# Fitting a helical minibinder to a Nocardia DUF4254 protein

The site on this target, a DUF4254 domain-containing protein from Nocardia, posed a problem of mixed chemistry. Its largely helical surface set tryptophans, leucines and alanines among acidic and basic side chains. A binder had to cover the nonpolar groups while leaving nearby charges either paired or exposed to water.

Target sequence: MTITTSPELVDARVPRDRVAAETTSDQHSLPDWHQLLAAFRGEIGRLPGDNLVTRWASDFASLHRVRHLNPNRSAEIDCRRRQIVILVDSWTETYVTTTSHGGSSRRSFGAAADLLAAAYVAAEYCLMAAEDASAAPVHAAWERVAELACRWNDLVAENPGRWQPSGVADQDRR

Starting minibinder, 77 residues: MEEEEEEEEEEEIRKRIKELERAIIKLTYIIDQKMKEMEDDDGKDEEKIRRYIYMLEILIEKIVVIVMEIRYLKKLL

This is the structural model for those sequences.
């Protein structure tokens, strides 16, 4: 006879209690590109209750700004960025990634967010530093931000565990 | 003495506002150029069109953020 009751009881209790107590569905969903960019600007992701990925996105942007202003600290900052990439990837493996496509699209959400943050911060500094309105490097910098925002959206779309249409279905049954 | 410090602070704020106004002009120019690129596109590459839309939205949001910062800085004067 199987003795599986003890592990099931412990596992069933912990996730349910935390979700029911304080969260909307947003606590376990990936931010979209609008929310990432808002986090890079410091508009969200600064409070303890905020979605963890938006908080880590805010950290990425801050680190890239410090890196820009302090090139001699780049090794320290790059180490801290790599640590955050691991945290994001661990979180997304736990709460978001639900498909077992085996080697197809297991790209790092942490690396994607970090790269987008780097591009966004670089585009901001490029914008402020450019001498005139026709500066080609400014155009290229913002075009890269758009490209990486698209890639982030593609990563989210490839992991459909984020799409939960339950709220819409509930409204239709009124 | 206090007047000199206050005037130096106000001058720094005015300099920052000018920098932000120039940034809006640069962003507006980039938006205009991207829109001209979209006019020349035949519309068959959906990924290219999607990336153009993303870029326009990102640039417009940046302009809005800069406008709000300018408004905040003007209140300090």
């Amino acid at each position: 006879m199987t003795i599986t009751t003890s592990p099931e009881l412990v596992d069933a209790r912990v996730p349910r209690d935390r979700v029911a107590a304080e969260t909307t569905s947003d606590q376990h969903s990936l931010p979209d590109w609008h929310q990432l960019l808002a986090a890079f600007r410091g508009e969200i992701g600064r409070l303890p209750g905020d979605n963890l990925v938006t908080r880590w996105a805010s950290d990425f942007a801050s680190l890239h700004r410090v890196r820009h202003l302090n090139p001699n600290r780049s090794a320290e900052i790059d180490c801290r960025r790599r640590q955050i990439v691991i945290l994001v990837d661990s979180w997304t493996e736990t709460y978001v990634t639900t498909t077992s496509h085996g080697g197809s699209s297991r790209r790092s959400f942490g690396a994607a967010a970090d790269l987008l943050a780097a591009a966004y911060v670089a585009a901001e500094y490029c914008l402020m530093a450019a001498e005139d309105a026709s500066a080609a490097p400014v155009h290229a910098a913002w075009e890269r931000v758009a490209e990486l925002a698209c890639r982030w959206n593609d990563l989210v779309a490839e992991n459909p565990g984020r799409w939960q249409p339950s709220g819409v279905a509930d409204q239709d049954r009124r | 003495m206090e007047e000199e410090e206050e005037e130096e602070e106000e001058e720094e704020i005015r300099k920052r506002i000018k920098e932000l106004e120039r940034a809006i002009i640069k962003l507006t120019y980039i938006i205009d150029q991207k829109m001209k690129e979209m006019e020349d596109d035949d519309g068959k590459d959906e990924e290219k069109i999607r990336r153009y839309i993303y870029m326009l939205e990102i640039l417009i949001e940046k302009i809005v953020v800069i406008v709000m910062e300018i408004r905040y800085l003007k209140k300090l004067l």

Every structure and binding effect described here was computed rather than measured. A script chose the changes, and each variant was built on and compared with the best design so far, called the incumbent.

## The acidic edge and the flanks

The first change, Lys34Gln, replaced a lysine in the binder's first helix that formed a salt bridge with target Glu143. Predicted affinity fell relative to the incumbent. The glutamine made a hydrogen bond to target His139, which apparently did not repay the lost charge pair.

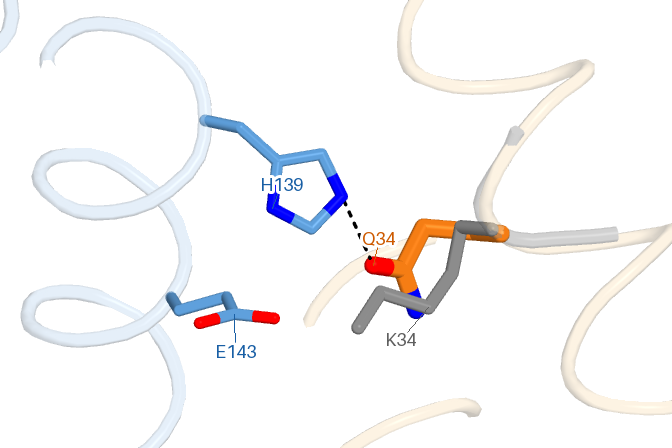
Lys34Gln is shown with the old side chain in gray, the new one in orange, and target His139 and Glu143 in blue. Throughout, dashed lines are the polar contacts of just the one model drawn; the text follows the consensus of the predictions, so the two can differ.

Lys34Phe exchanged the same salt-bridging lysine for an aromatic ring. The computed verdict was greatly reduced binding. The ring lay against target His139 and Glu143, and among other rearrangements binder Met55 lost contact with His139. Covering a carboxylate without pairing it may have added to the cost of losing the bridge. Lys34 stayed.

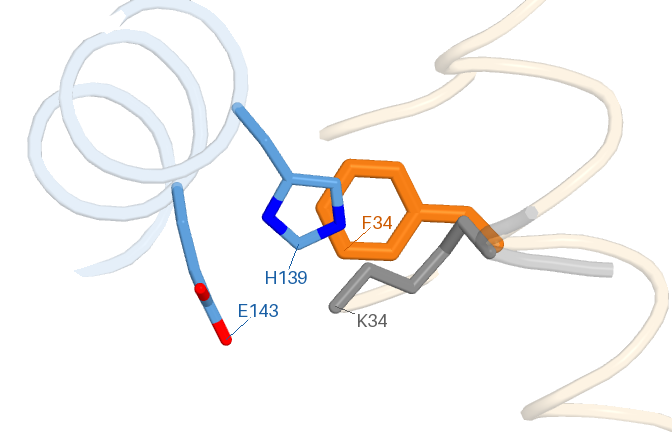
Lys34Phe is shown beside target His139 and Glu143.

Glu47Arg and Val65Ala came together in the second helix, where the glutamate had sat near the like charge of target Asp154 and the valine had rested against target Arg41. This variant was expected to bind more tightly, and it became the incumbent. Arg47 had no consistent partner at this stage, and Ala65 only grazed target Arg41 and Glu43. Relief of charge repulsion was a plausible cause, but neither change was tested alone.

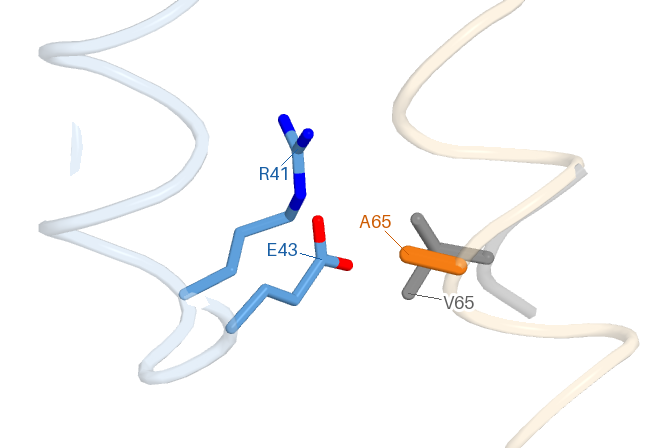
Val65Ala is shown with target Arg41 and Glu43.

## The first helix's nonpolar face

Ile30Tyr enlarged a residue nestled against target Val138 and His139. With it installed, the design was modelled as a far inferior binder. The tyrosine kept those neighbors and also reached target Ala133, so lost contacts did not explain the result; its ring may have been too bulky.

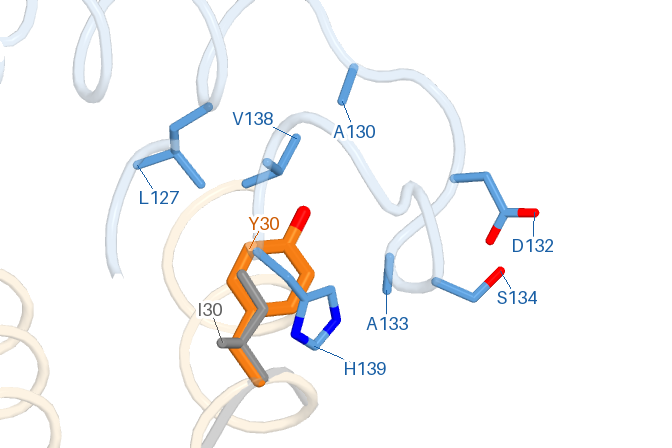
Ile30Tyr is shown near target Ala133, Val138 and His139, with the old binder laid onto the new pose.

Leu20Ile altered a residue with no lasting target contact. In the predictions it appeared neutral, and it was not kept. The isoleucine merely brushed target Met128, probably too lightly to matter.

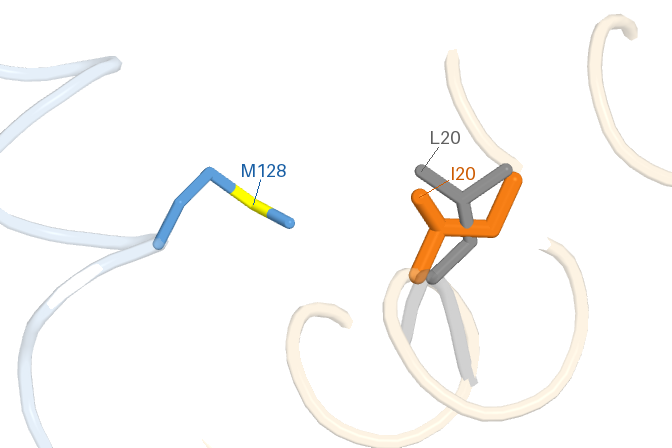
Leu20Ile is shown near target Met128, with the old binder laid onto the new pose.

Leu27Phe and Glu37Arg replaced a leucine lying against target Leu127 and a glutamate close to the like charge of target Glu143. The modelled grip loosened sharply. The variant could not be placed reliably on the target, so no contacts were available to show which change was responsible.

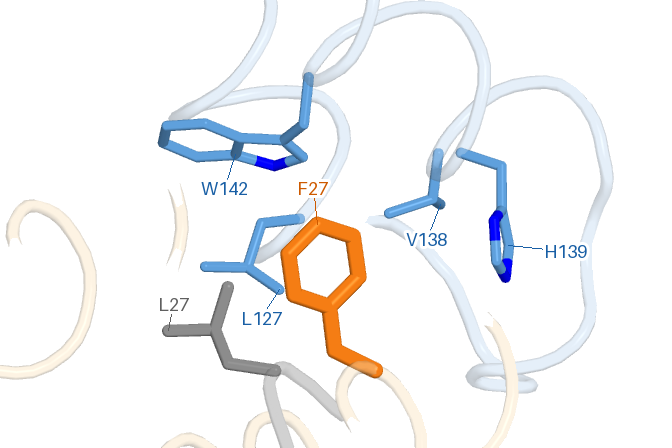
Leu27Phe is shown near target Leu127 and Trp142, with the variant laid onto the earlier design's pose.

## The seat of the second helix

Ile58Phe changed a residue enclosed by target Trp33, Leu37, Trp142, Val145 and Ala146. Predicted affinity fell steeply. Again no dependable pose emerged, although the isoleucine's surroundings suggested a pocket too confined for a rigid ring.

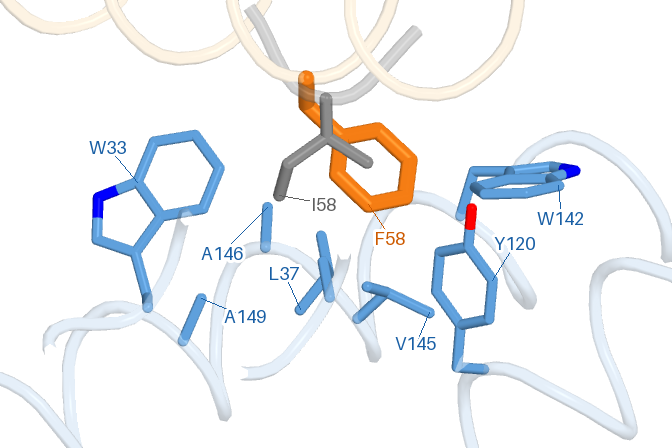
Ile58Phe is shown among target Trp33, Leu37, Trp142 and Val145, with the variant laid onto the earlier design's pose.

Arg51Val shortened a side chain that leaned on target Cys150. The computed verdict was improved binding, and Val51 joined Arg47 and Ala65 in the incumbent. The valine fitted against target Ala146, Glu147 and Cys150, and binder Glu37 no longer sat close to target Glu143. A compact nonpolar group probably covered this patch better than a long, flexible cation.

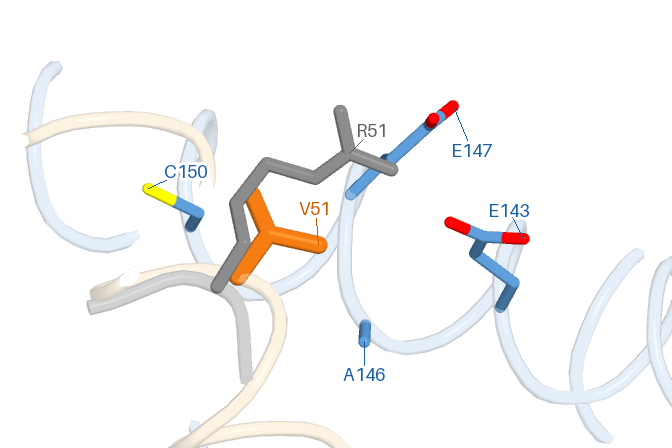
Arg51Val is shown with target Glu143, Ala146, Glu147 and Cys150.

## The polar rim and the target loop

Glu10Lys and Lys62Glu reversed the charge at both positions. Binder Glu10 had no regular target partner, whereas Lys62 bridged to target Glu124 and lay along Trp142. The variant was expected to bind about as well as the incumbent, which stayed. Lys10 remained unengaged. Glu62 kept the Trp142 contact, paired with target Arg41 and hydrogen-bonded to target Tyr120, perhaps offsetting its repulsion from Glu124.

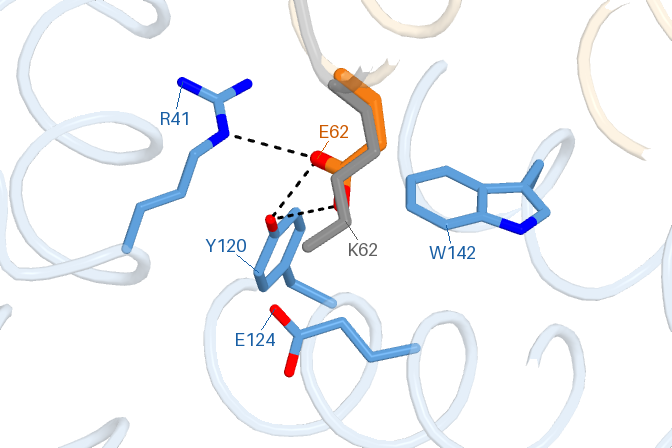
Lys62Glu is shown among target Arg41, Tyr120, Glu124 and Trp142.

Lys26Arg replaced a first-helix lysine that hydrogen-bonded to the target backbone at Leu127 and Ala130 and rested against Leu127 and Ala133. The result was predicted to be a much poorer binder. The arginine engaged only Ala130, and the binder shifted on the target. Since the charge was conserved, the lysine's shape probably mattered where the target helix gave way to a loop.

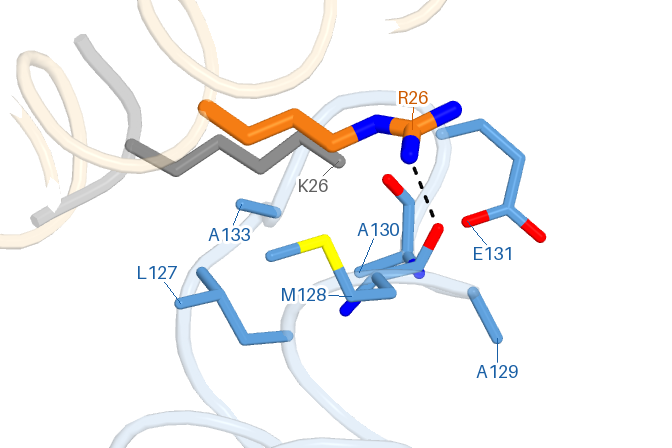
Lys26Arg is shown beside target Leu127, Ala130 and Ala133.

Glu57Ile put a nonpolar side chain where a second-helix glutamate had touched target Trp33. The change appeared neutral in the calculations and was set aside. The isoleucine kept that contact, while binder Tyr54 gained a hydrogen bond to Trp33 and binder Glu61 settled against target His34. The added contacts brought no evident advantage.

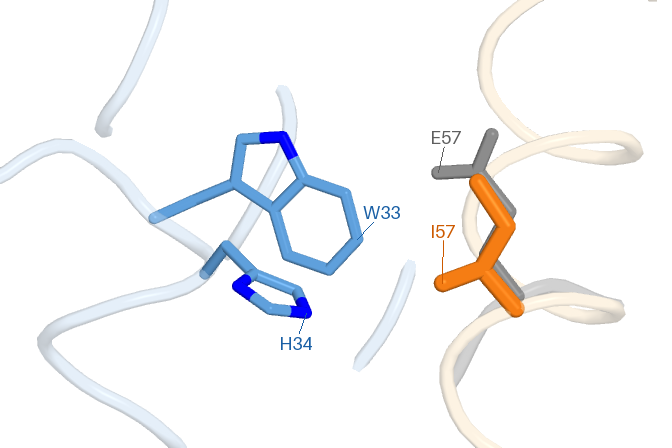
Glu57Ile is shown with target Trp33 and His34.

Val51Asn and Glu61Val replaced the valine covering target Ala146, Glu147 and Cys150 and a glutamate then hydrogen-bonded to target His34. The predicted grip loosened greatly. Asn51 only skimmed the valine's patch, and Val61 scarcely reached target Arg41. Weaker packing and the missing hydrogen bond could each have contributed.

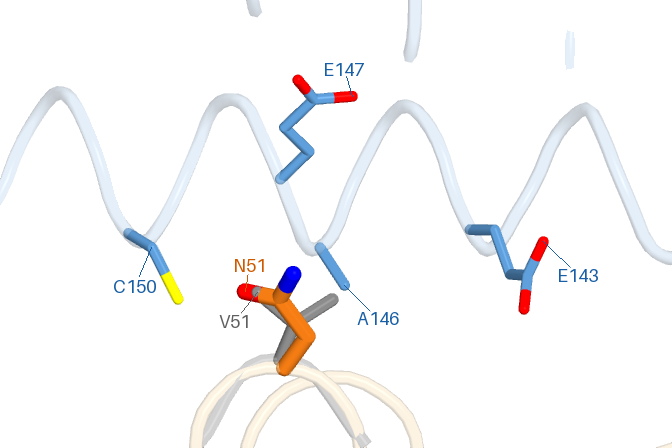
Val51Asn is shown with target Glu143, Ala146, Glu147 and Cys150.

Met68Glu added a charge late in the second helix, where the methionine had no persistent target contact. Computed affinity stayed level, and the incumbent stood. The glutamate found no partner either, consistent with a position outside the interface.

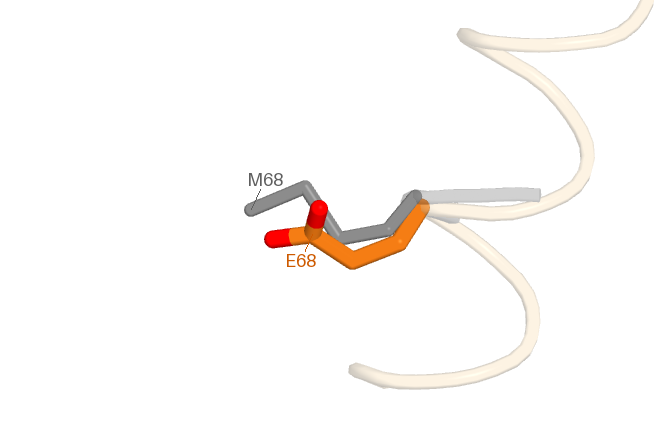
Met68Glu is shown with no target residue near enough to draw.

Lys26Trp substituted a large ring for the lysine bonded to the target backbone at Leu127 and Ala130. The modelled verdict was reduced binding. The tryptophan spread over target Ala130, Ala133, Ser134 and Ala135, while binder Tyr29 lost contact with Ser134. Broader coverage of the loop apparently could not replace the backbone hydrogen bonds.

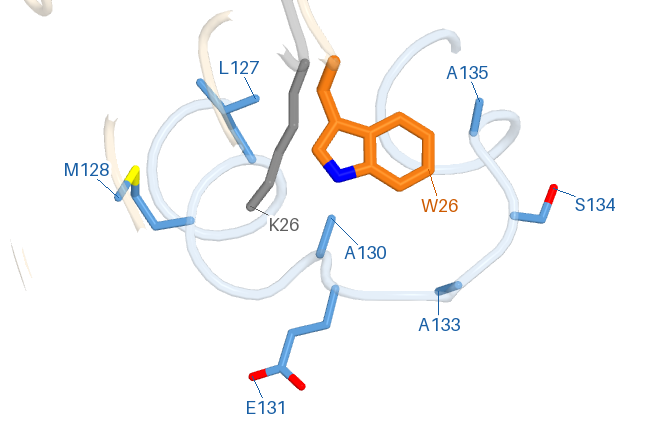
Lys26Trp is shown beside target Leu127, Ala130, Ala133, Ser134 and Ala135.

## The tryptophan pocket and the Leu127 patch

Arg47Gln came with Ile58Leu. In the incumbent, Arg47 now formed a salt bridge with target Asp154, though near the like charge of target Arg151, and Ile58 filled the pocket between target Trp33 and Trp142. The variant was expected to bind far less tightly. Neither new residue held a stable contact, and the pose moved. Leucine's different branching may have fitted poorly, but its effect could not be separated from the lost bridge.

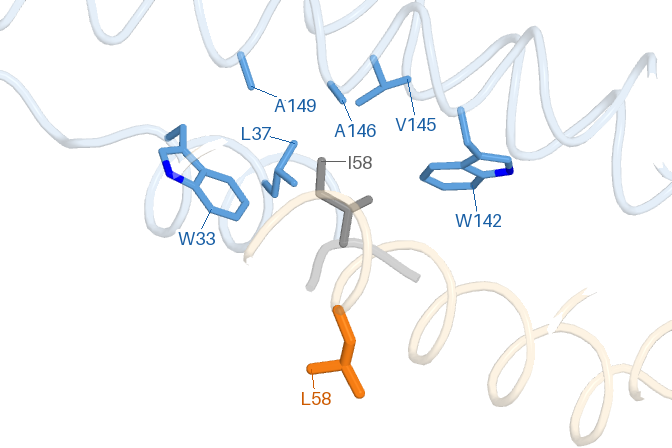
Ile58Leu is shown with target Trp33, Leu37, Trp142, Val145 and Ala146.

Ala23Val and Arg47Tyr changed a first-helix alanine touching target Leu127 and the arginine paired with target Asp154. With both installed, the design was modelled as an inferior binder. Val23 still met Leu127, Tyr47 only brushed target Glu147, and binder Val51 lost target Cys150. New packing by binder Tyr54 and Glu61 seemingly did not compensate, and either change could have been responsible.

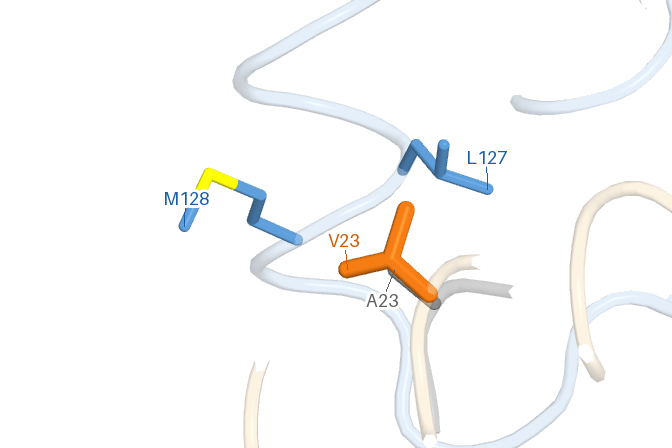
Ala23Val is shown with target Leu127 and Met128.

Leu27Phe, now alone, replaced the leucine lying against target Leu127. In the predictions it appeared to compromise binding. The ring touched target Leu127 and Trp142, but binder Ala23 and Lys62 lost their respective contacts with those residues. It probably crowded out its neighbors, a cost that a new bridge from binder Arg47 to target Glu147 did not cover. The earlier pairing with Glu37Arg had fared worse, though on a different incumbent.

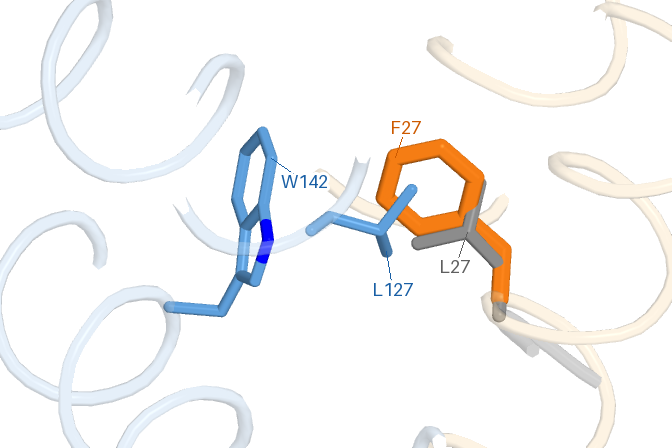
Leu27Phe is shown with target Leu127 and Trp142.

## The whole interface

The best design carried Glu47Arg, Arg51Val and Val65Ala. It was predicted to bind far better than the start, with a confidently modelled interface.

Final sequence: MEEEEEEEEEEEIRKRIKELERAIIKLTYIIDQKMKEMEDDDGKDERKIRVYIYMLEILIEKIVAIVMEIRYLKKLL

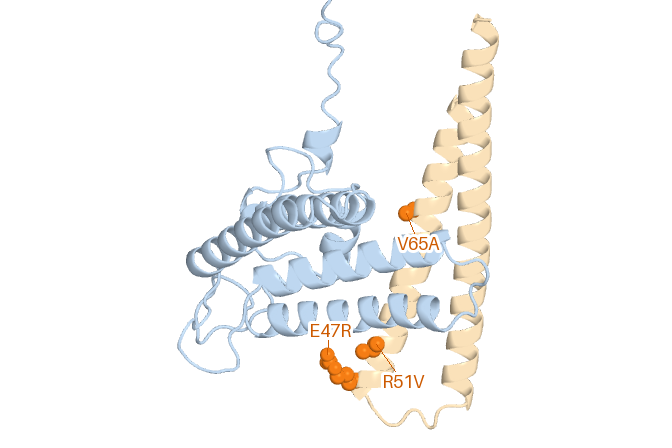
The final complex is shown with the target in pale blue, the binder in pale orange and the changed side chains as orange spheres.

The predictions favored closely fitted aliphatic side chains on the binder: Ile58 between the target's tryptophans, Ile30 against target Val138 and His139, Leu27 on target Leu127, and Val51 over target Ala146 and Cys150. Binder Tyr54, Met55 and Leu59 completed this surface but were never varied.

Around that core, they favored lysine at binder position 26 for the target backbone and at 34 for target Glu143. Arginine at 47, near target Asp154, and alanine at 65 were favored as a pair, while the changes tried at 10, 20, 57, 62 and 68 made little difference. The predictions argued against aromatic rings at 26, 27, 30, 34 and 58, and against assuming that a similar side chain, such as arginine for Lys26, would preserve the fit.